Side-chain replacements in a nanobody against a Peptidase C26 domain protein

This site on a Peptidase C26 domain protein from Streptococcus poses a mixed chemical problem: a binder must pair with the polar backbone of a strand while covering nonpolar helix surfaces bordered by charged residues. All structures and binding outcomes here come from computation, and none has been measured.

Target sequence: MRQNKPILAICRGVQLVNVAFGGTLNQEIEGHWQGLPFGTSHSIETVDGSVVSKLFGKESQVNSVHRQSIKDLAPNFRVTAVDPRDQTVEAIESIDEHRIIGLQWHPEFLVNEEDGNLELFEYLLNEL

Starting nanobody: QVQLQESGGGLVQAGGSLRLSCAASGGTDGLSLMGWFRQAPGKEREFVAASIEIYGSTYYADSVRGRFTISRDNAKNTVYLEMNSLKPEDTAVYYCAARRLDFDGDIIILLELFWGQGTQVTVSS

Here is the predicted structure of the unmutated complex.
């Protein structure tokens, strides 16, 4: 059995981990493609008590460059953020002994520290 | 055995400058995320700055933004912290930290976290 090392999955990575654990994807969605990943295009609403809510607060702005999304979430995950406009899943985290956090946006391209993206990279440098 | 060695600390007057260095040795492949924390007496350790090599990005705490600059020399496996316009509130032990990351496409596996022994910075008024 593999060690439960912490994992951060970003954009397509969150979709791949969902599918790997038995979930499914919506194949073509609209309203989540801003072109280049610079700047933000929509808000997210986070779930209290999640890692995402600790880092990004109750609401935050994110970028979006994806045409697929999580449809059926694998049973070992819970949703931790959504786009309130259409309920697209924007973040997940594992609820079992796996240590997985998935973000549907690209935090690495956001230079505005006020959006919580810098707190994410600080978090990666801290002991988990 | 990765080891992080800080240097460049010392005593400086308010408004002065210092440059800290952190040299990594001993199996340094994959130390993509490196940065600095500091701890003043009686206070919790706080984040100062970080650099992630693969994205070419730097990050700063609000309290040091515009005054401190982090940089990295990958050939020497060394990260630097240029500290300008120093204030008495910057007095602390400064610790270098590094996290080994393994990238599998858009999936980032967080591996070992390493800490240096710290270097004292004292800013007199």
């Amino acid at each position: 059995m593999r060690q439960n090392k912490p994992i951060l999955a970003i954009c397509r990575g969150v979709q791949l981990v969902n599918v790997a654990f038995g979930g499914t994807l919506n194949q073509e969605i609209e309203g989540h493609w801003q072109g280049l990943p610079f700047g933000t295009s929509h808000s997210i609403e986070t779930v209290d008590g999640s890692v995402v809510s600790k880092l990004f607060g109750k609401e935050s702005q994110v970028n979006s460059v994806h045409r697929q999304s999580i449809k059926d979430l694998a049973p070992n995950f819970r949703v931790t953020a959504v786009d309130p406009r259409d309920q697209t899943v924007e973040a997940i985290e594992s609820i079992d002994e796996h240590r997985i956090i998935g973000l549907q946006w690209h935090p690495e391209f956001l230079v505005n520290e006020e959006d919580g993206n810098l707190e994410l990279f600080e978090y990666l440098l801290n002991e988990l | 055995q990765v080891q992080l060695q800080e240097s460049g600390g010392g005593l400086v007057q308010a408004g002065g400058s210092l440059r800290l260095s952190c040299a990594a040795s001993g199996g340094t492949d994959g130390l993509s995320l490196m940065g600095w924390f500091r701890q003043a007496p009686g206070k919790e350790r706080e984040f100062v700055a970080a650099s992630i090599e693969i994205y070419g990005s730097t990050y700063y705490a609000d309290s040091v933004r515009g005054r401190f600059t982090i940089s990295r020399d990958n050939a020497k496996n060394t990260v630097y912290l240029e500290m300008n316009s120093l204030k008495p509130e910057d007095t602390a032990v400064y610790y270098c930290a590094a996290r080994r990351l393994d990238f599998d496409g858009d999936i980032i596996i967080l591996l070992e976290l390493f800490w240096g022994q710290g270097t004292q910075v004292t800013v007199s008024s």

Numbering runs sequentially along each chain, not by an antibody scheme. Initially, the nanobody's CDR3 loop lies along the target strand, while CDR1, CDR2 and the framework cover the target's C-terminal helix. Replacements are always in the binder, and each variant is compared with the working design, the best so far.

1. Y59→F/D106→E/I108→W. In CDR2, Y59 rests on target L118 and F121; in CDR3, D106 and I108 pair backbone to backbone with target I10 and L8. The variant is level with the starting design by the score and is not kept. F59 adds target V111, E106 forms a salt bridge with target R12, and W108 reaches target I10, F121 and L124. Lost contacts, from R99 to target N126 and I107 to target V17, may offset these gains.

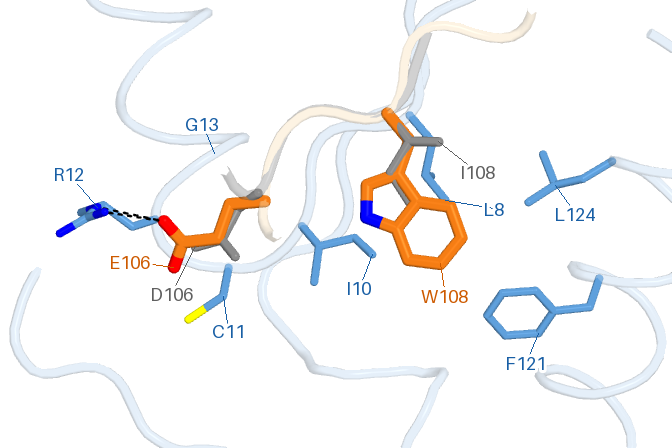
I108→W and D106→E near target L8, I10, R12 and F121, with old side chains gray, new ones orange and target residues blue. In every panel, a dashed line is a polar contact in that particular model; only those that persist from model to model count as bonds in the text.

2. L33→Y/R99→V/L113→Y. L33 in CDR1 contacts target L124 and L125. In CDR3, R99 hydrogen-bonds to the backbone of target L124 and N126, and L113 lies against target L125 through E127. By the score, this variant is far inferior. No reliable pose emerges. Valine cannot reproduce arginine's side-chain hydrogen bonds, and the tyrosines may crowd the helix end, but these effects cannot be separated.

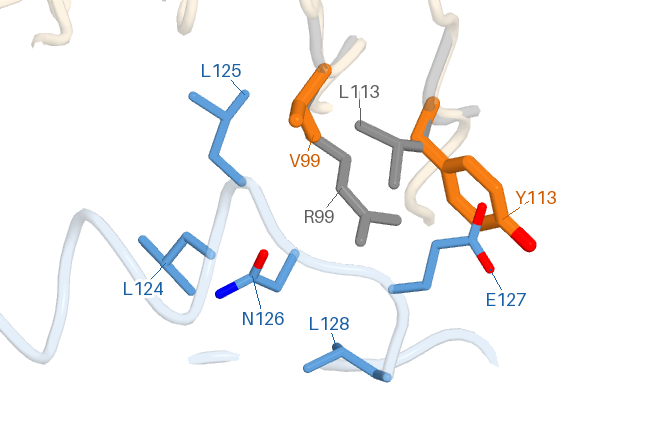
L113→Y and R99→V near target L124 through L128, with the variant laid onto the earlier design's pose.

3. L33→I/I52→V/L113→F. The two leucines flank target L125, and I52 in CDR2 touches target F121. The result is far inferior by the score, and the model cannot place the binder confidently. All three side chains remain nonpolar, which suggests that shape matters as well as hydrophobicity.

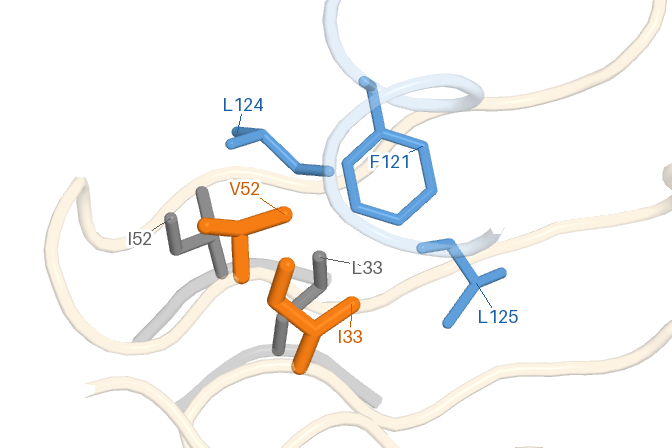
L33→I and I52→V beside target F121, L124 and L125.

4. I52→V/Y59→V/L110→F. I52 and Y59 share target F121, while binder L110 in CDR3 pairs with the backbone of target P6 and contacts target L124 and L128. The score marks the variant as inferior. F110 adds target L8, but neither valine holds F121, and R99 loses its bond to target N126. Uncovering the F121 ring is one plausible cost.

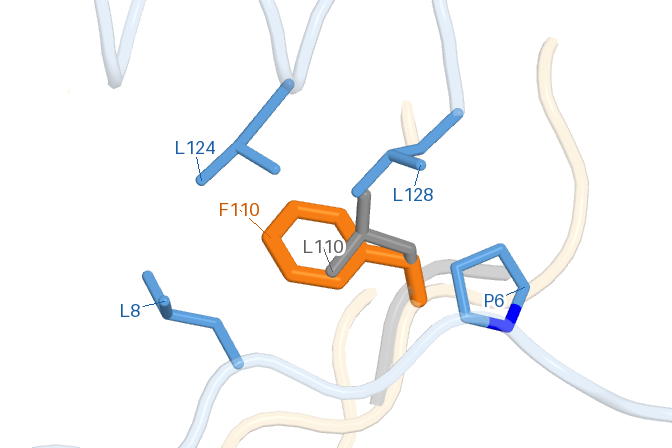
L110→F among target P6, L8, L124 and L128.

5. Y59→F/L113→I. Y59 covers target L118 and F121, and L113 spans target L125 through E127. This pair is inferior by the score. F59 keeps its partners and adds target V111, whereas I113 only grazes target L125 and N126, and the R99 bond to N126 disappears. Since F59 also appears in the neutral variant 1, the β-branched isoleucine is the likelier cause.

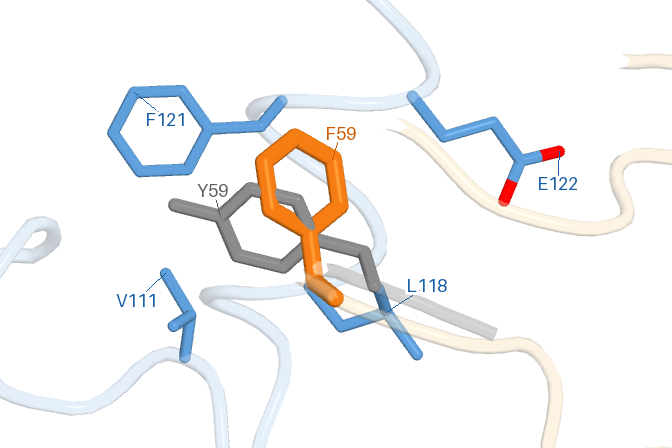
Y59→F near target V111, L118, F121 and E122.

6. L33→Y/L110→V. Both binder leucines touch target L124, and L110 also meets target P6 and L128. The combination proves far inferior by the score and has no dependable pose. Enlarging one side chain while shortening the other may spoil the fit around L124.

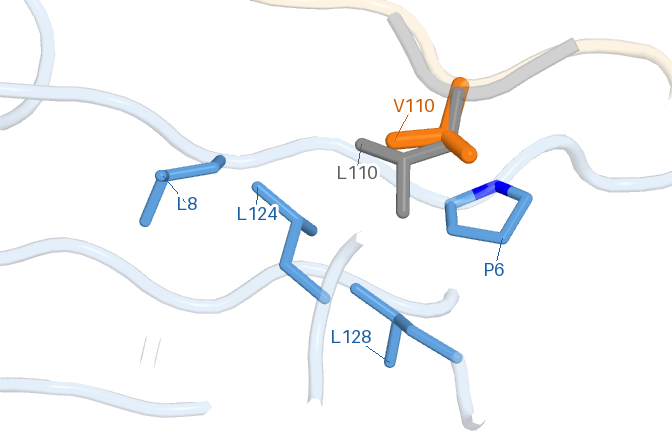
L110→V beside target P6, L8, L124 and L128.

7. I52→L. The isoleucine sits against target F121. The score is essentially unchanged, and the starting design stays in place. Leucine only brushes the ring, so close packing at this position appears dispensable.

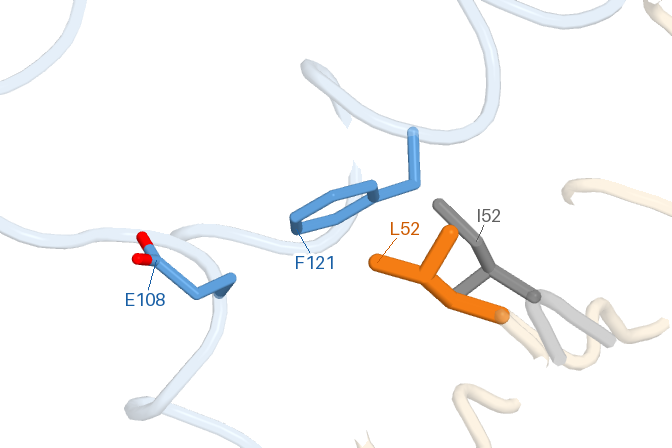
I52→L near target E108 and F121.

8. Y59→W. The tyrosine lies on target L118 and F121. The variant is superior by the score and becomes the working design. Tryptophan keeps both contacts and extends to target E108, while binder Y55 gains target F109 and binder S57 hydrogen-bonds to the E108 backbone. The broader ring probably fills this patch better and settles its CDR2 neighbours against the target.

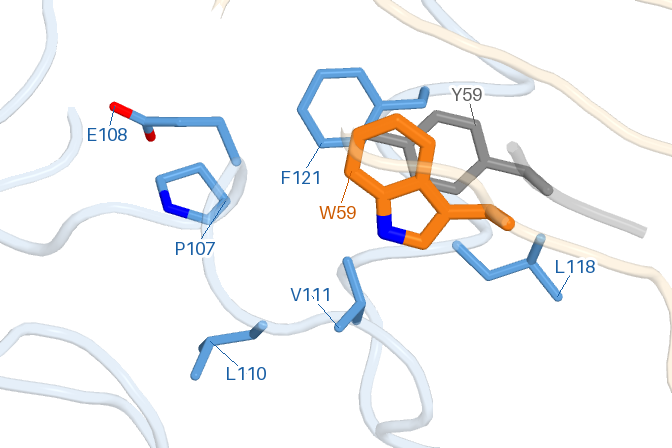
Y59→W among target E108, V111, L118 and F121.

9. L33→I/S57→G. L33 contacts target L124 and L125, and S57 donates its hydrogen bond to target E108. By the score, the pair is far inferior. I33 keeps both partners, but glycine lacks the hydroxyl and merely skims target V111; Y55 also loses target F109, and W59 loses E108. A looser CDR2 or a poorer isoleucine fit could contribute, and neither is isolated.

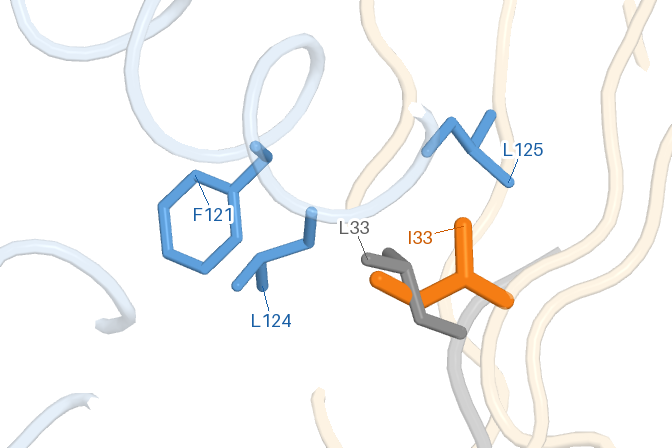
L33→I beside target F121, L124 and L125.

10. L110→M. This binder leucine sits among target P6, L124 and L128. Methionine is inferior by the score. It retains the backbone pairing and adds target I7 and L8; elsewhere, R65 bonds to target N112 and Y55 loses target F109. The added contacts do not explain the decline, though ordering a more flexible side chain may carry a cost.

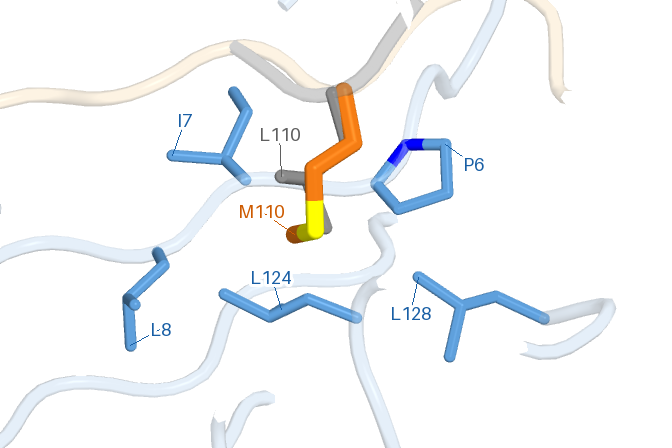
L110→M among target P6, I7, L8, L124 and L128.

11. A97→V/R99→Y/L111→Y. In CDR3, A97 grazes target L125, R99 bonds to the backbone at the target's helix end, and L111 rests on target K5. The variant is far inferior by the score, with no trustworthy placement. As in variant 2, removing the arginine is a suspect, although the added bulk may also interfere.

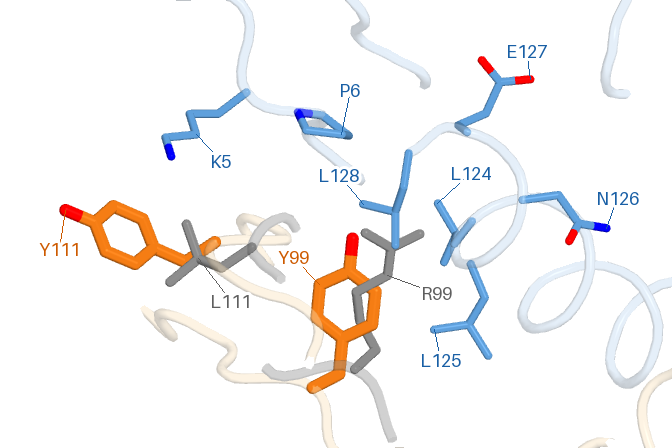
R99→Y and L111→Y near target K5, P6 and L124 through L128.

12. E53→K/I54→R/W59→Y. E53 and I54 in CDR2 have no persistent target contact, while W59 covers target E108, L118 and F121. The score finds little difference, and the working design stands. K53 and R54 remain unengaged, Y59 trades E108 for target V111, and the Y55 and S57 contacts gained in variant 8 vanish. Since tyrosine alone is inferior to tryptophan, the basic pair may be compensating.

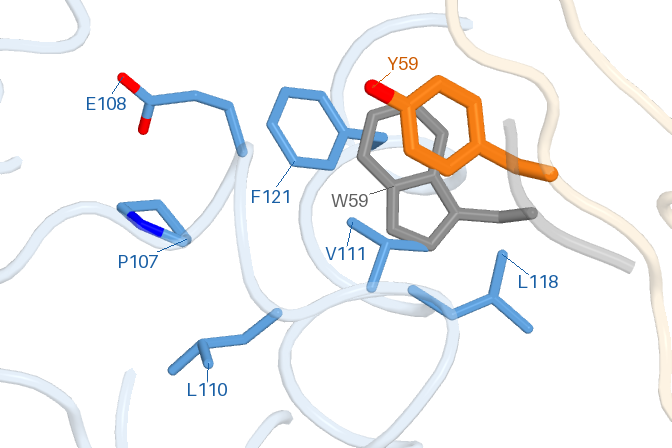
W59→Y near target E108, V111, L118 and F121.

13. I52→L/D106→E. I52 now only brushes target F121, and D106 pairs with the backbone of target I10. Together the replacements are superior by the score, and both enter the working design. E106 keeps the pairing and adds a hydrogen bond to the backbone of target R12, L52 lightly touches target E108 and F121, and W59 gains target V111. Glutamate's longer reach is a plausible reason, but it is not tested alone and brings no net gain in variant 1.

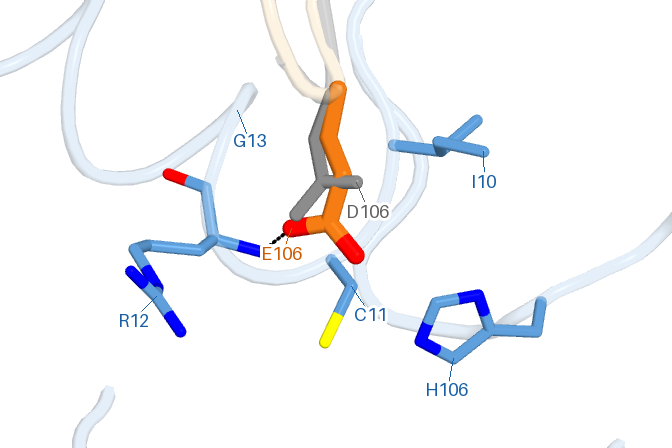
D106→E beside target I10, C11, R12, G13 and H106.

14. S32→D/S57→G. S32 in CDR1 has no lasting target contact, and S57 bonds to the backbone of target E108. This variant is far inferior by the score. D32 stays unengaged and G57 skims target V111. R45 gains a bond to target N126, but L33 loses a contact with target F121 and W59 loses a bond to the backbone of target L110. Added negative charge might disfavor binding to this acidic target, though no contact demonstrates it.

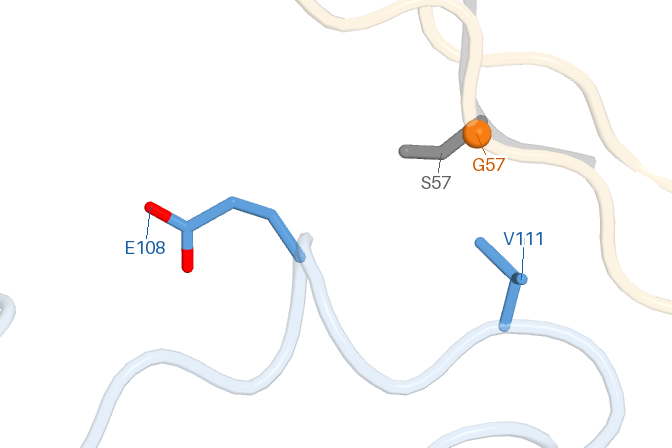
S57→G near target E108 and V111.

15. E53→K/I54→R/S57→G. E53 and I54 hold no target residue steadily, while S57 bonds to target E108. The score places the variant as superior, and it becomes the working design. K53 and R54 still make no steady contact, and G57 grazes target E108 and V111. As in variant 14, R45 gains target N126 and L33 loses target F121, but here W59 keeps its backbone bond. The contacts do not explain the gain; longer-range attraction to the target's acidic residues might. Glycine at 57 therefore seems insufficient by itself to account for the declines in variants 9 and 14.

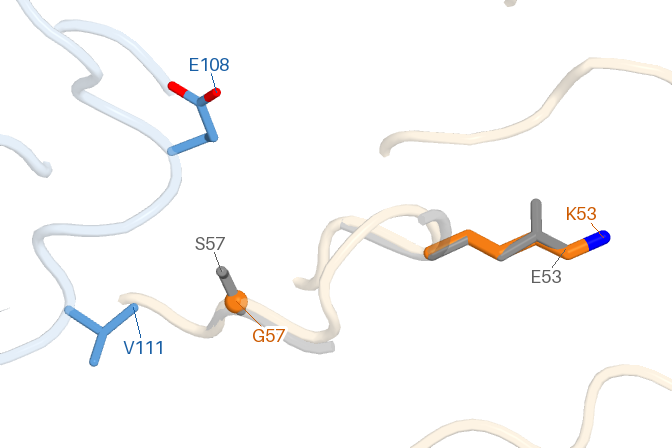
S57→G and E53→K, with target E108 and V111.

16. L33→F/Y55→V/L110→F. L33 touches target L124 and L125, Y55 covers target E108 and F109, and binder L110 meets target P6, L124 and L128. The outcome is far inferior by the score. F33 loses L124, V55 loses F109, and F110 exchanges L128 for target L8. Contacts from R45, W59 and R65 also disappear, suggesting a poorer fit across the interface.

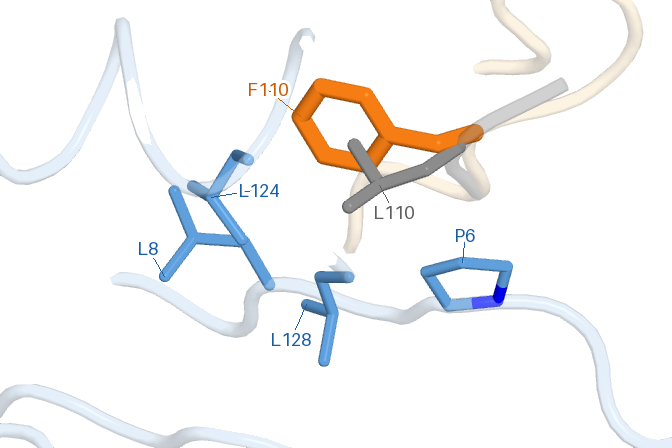
L110→F near target P6, L8, L124 and L128.

17. I107→S. This CDR3 isoleucine lies on the target helix at G13 and V17. Serine is far inferior by the score, and no pose is predicted with confidence. Glycine's lack of a side chain leaves room for a nonpolar partner, which a small polar residue probably cannot supply.

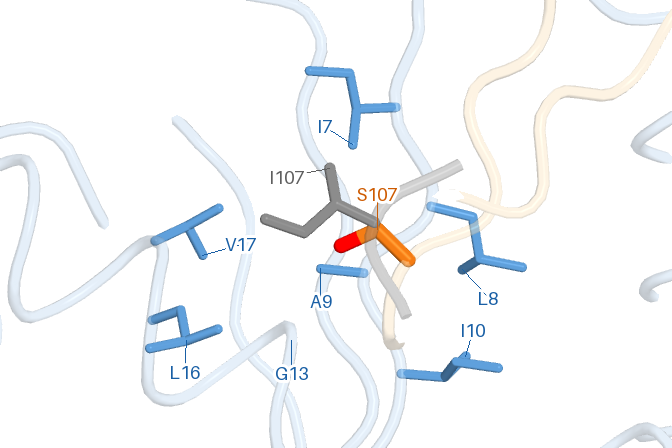
I107→S near target I10, G13, L16 and V17.

The best design overall is variant 15, carrying I52→L/E53→K/I54→R/S57→G/Y59→W/D106→E. It is far superior to the start by the score, and its interface is predicted with confidence.

Final nanobody: QVQLQESGGGLVQAGGSLRLSCAASGGTDGLSLMGWFRQAPGKEREFVAASLKRYGGTWYADSVRGRFTISRDNAKNTVYLEMNSLKPEDTAVYYCAARRLDFDGEIIILLELFWGQGTQVTVSS

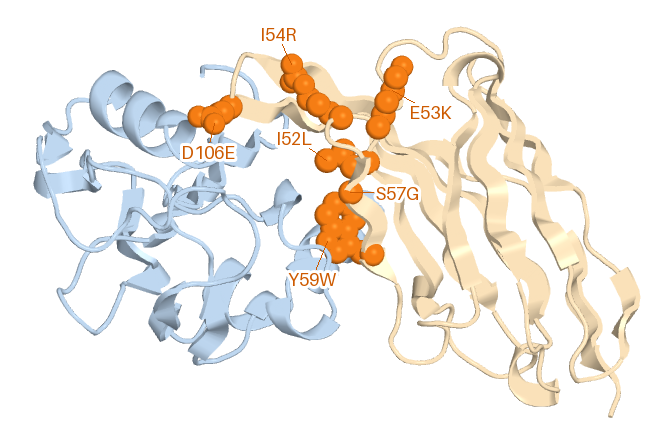
The final complex, with the target pale blue, the binder pale orange and side chains that differ from the start as orange spheres.

The predictions favor a CDR3 that pairs its backbone with target P6, L8 and I10, with a substantial nonpolar side chain at binder 107 over target G13 and V17, and leucine at binder 110 between target P6, L124 and L128. At the target's helix end, they favor binder L33 and L113 for packing and R99 for backbone hydrogen bonds, although these three are only tested alongside other replacements. In CDR2, tryptophan at 59 over target L118 and F121 gives the clearest single predicted gain, with Y55 covering target E108 and F109. Glutamate at binder 106 and basic residues at 53 and 54 are favored only in combination.

The predictions argue against serine at binder 107, against exchanging the leucines at 33, 110 and 113 for aromatic or β-branched residues, and against methionine at 110. Additional contacts alone do not ensure stronger predicted binding.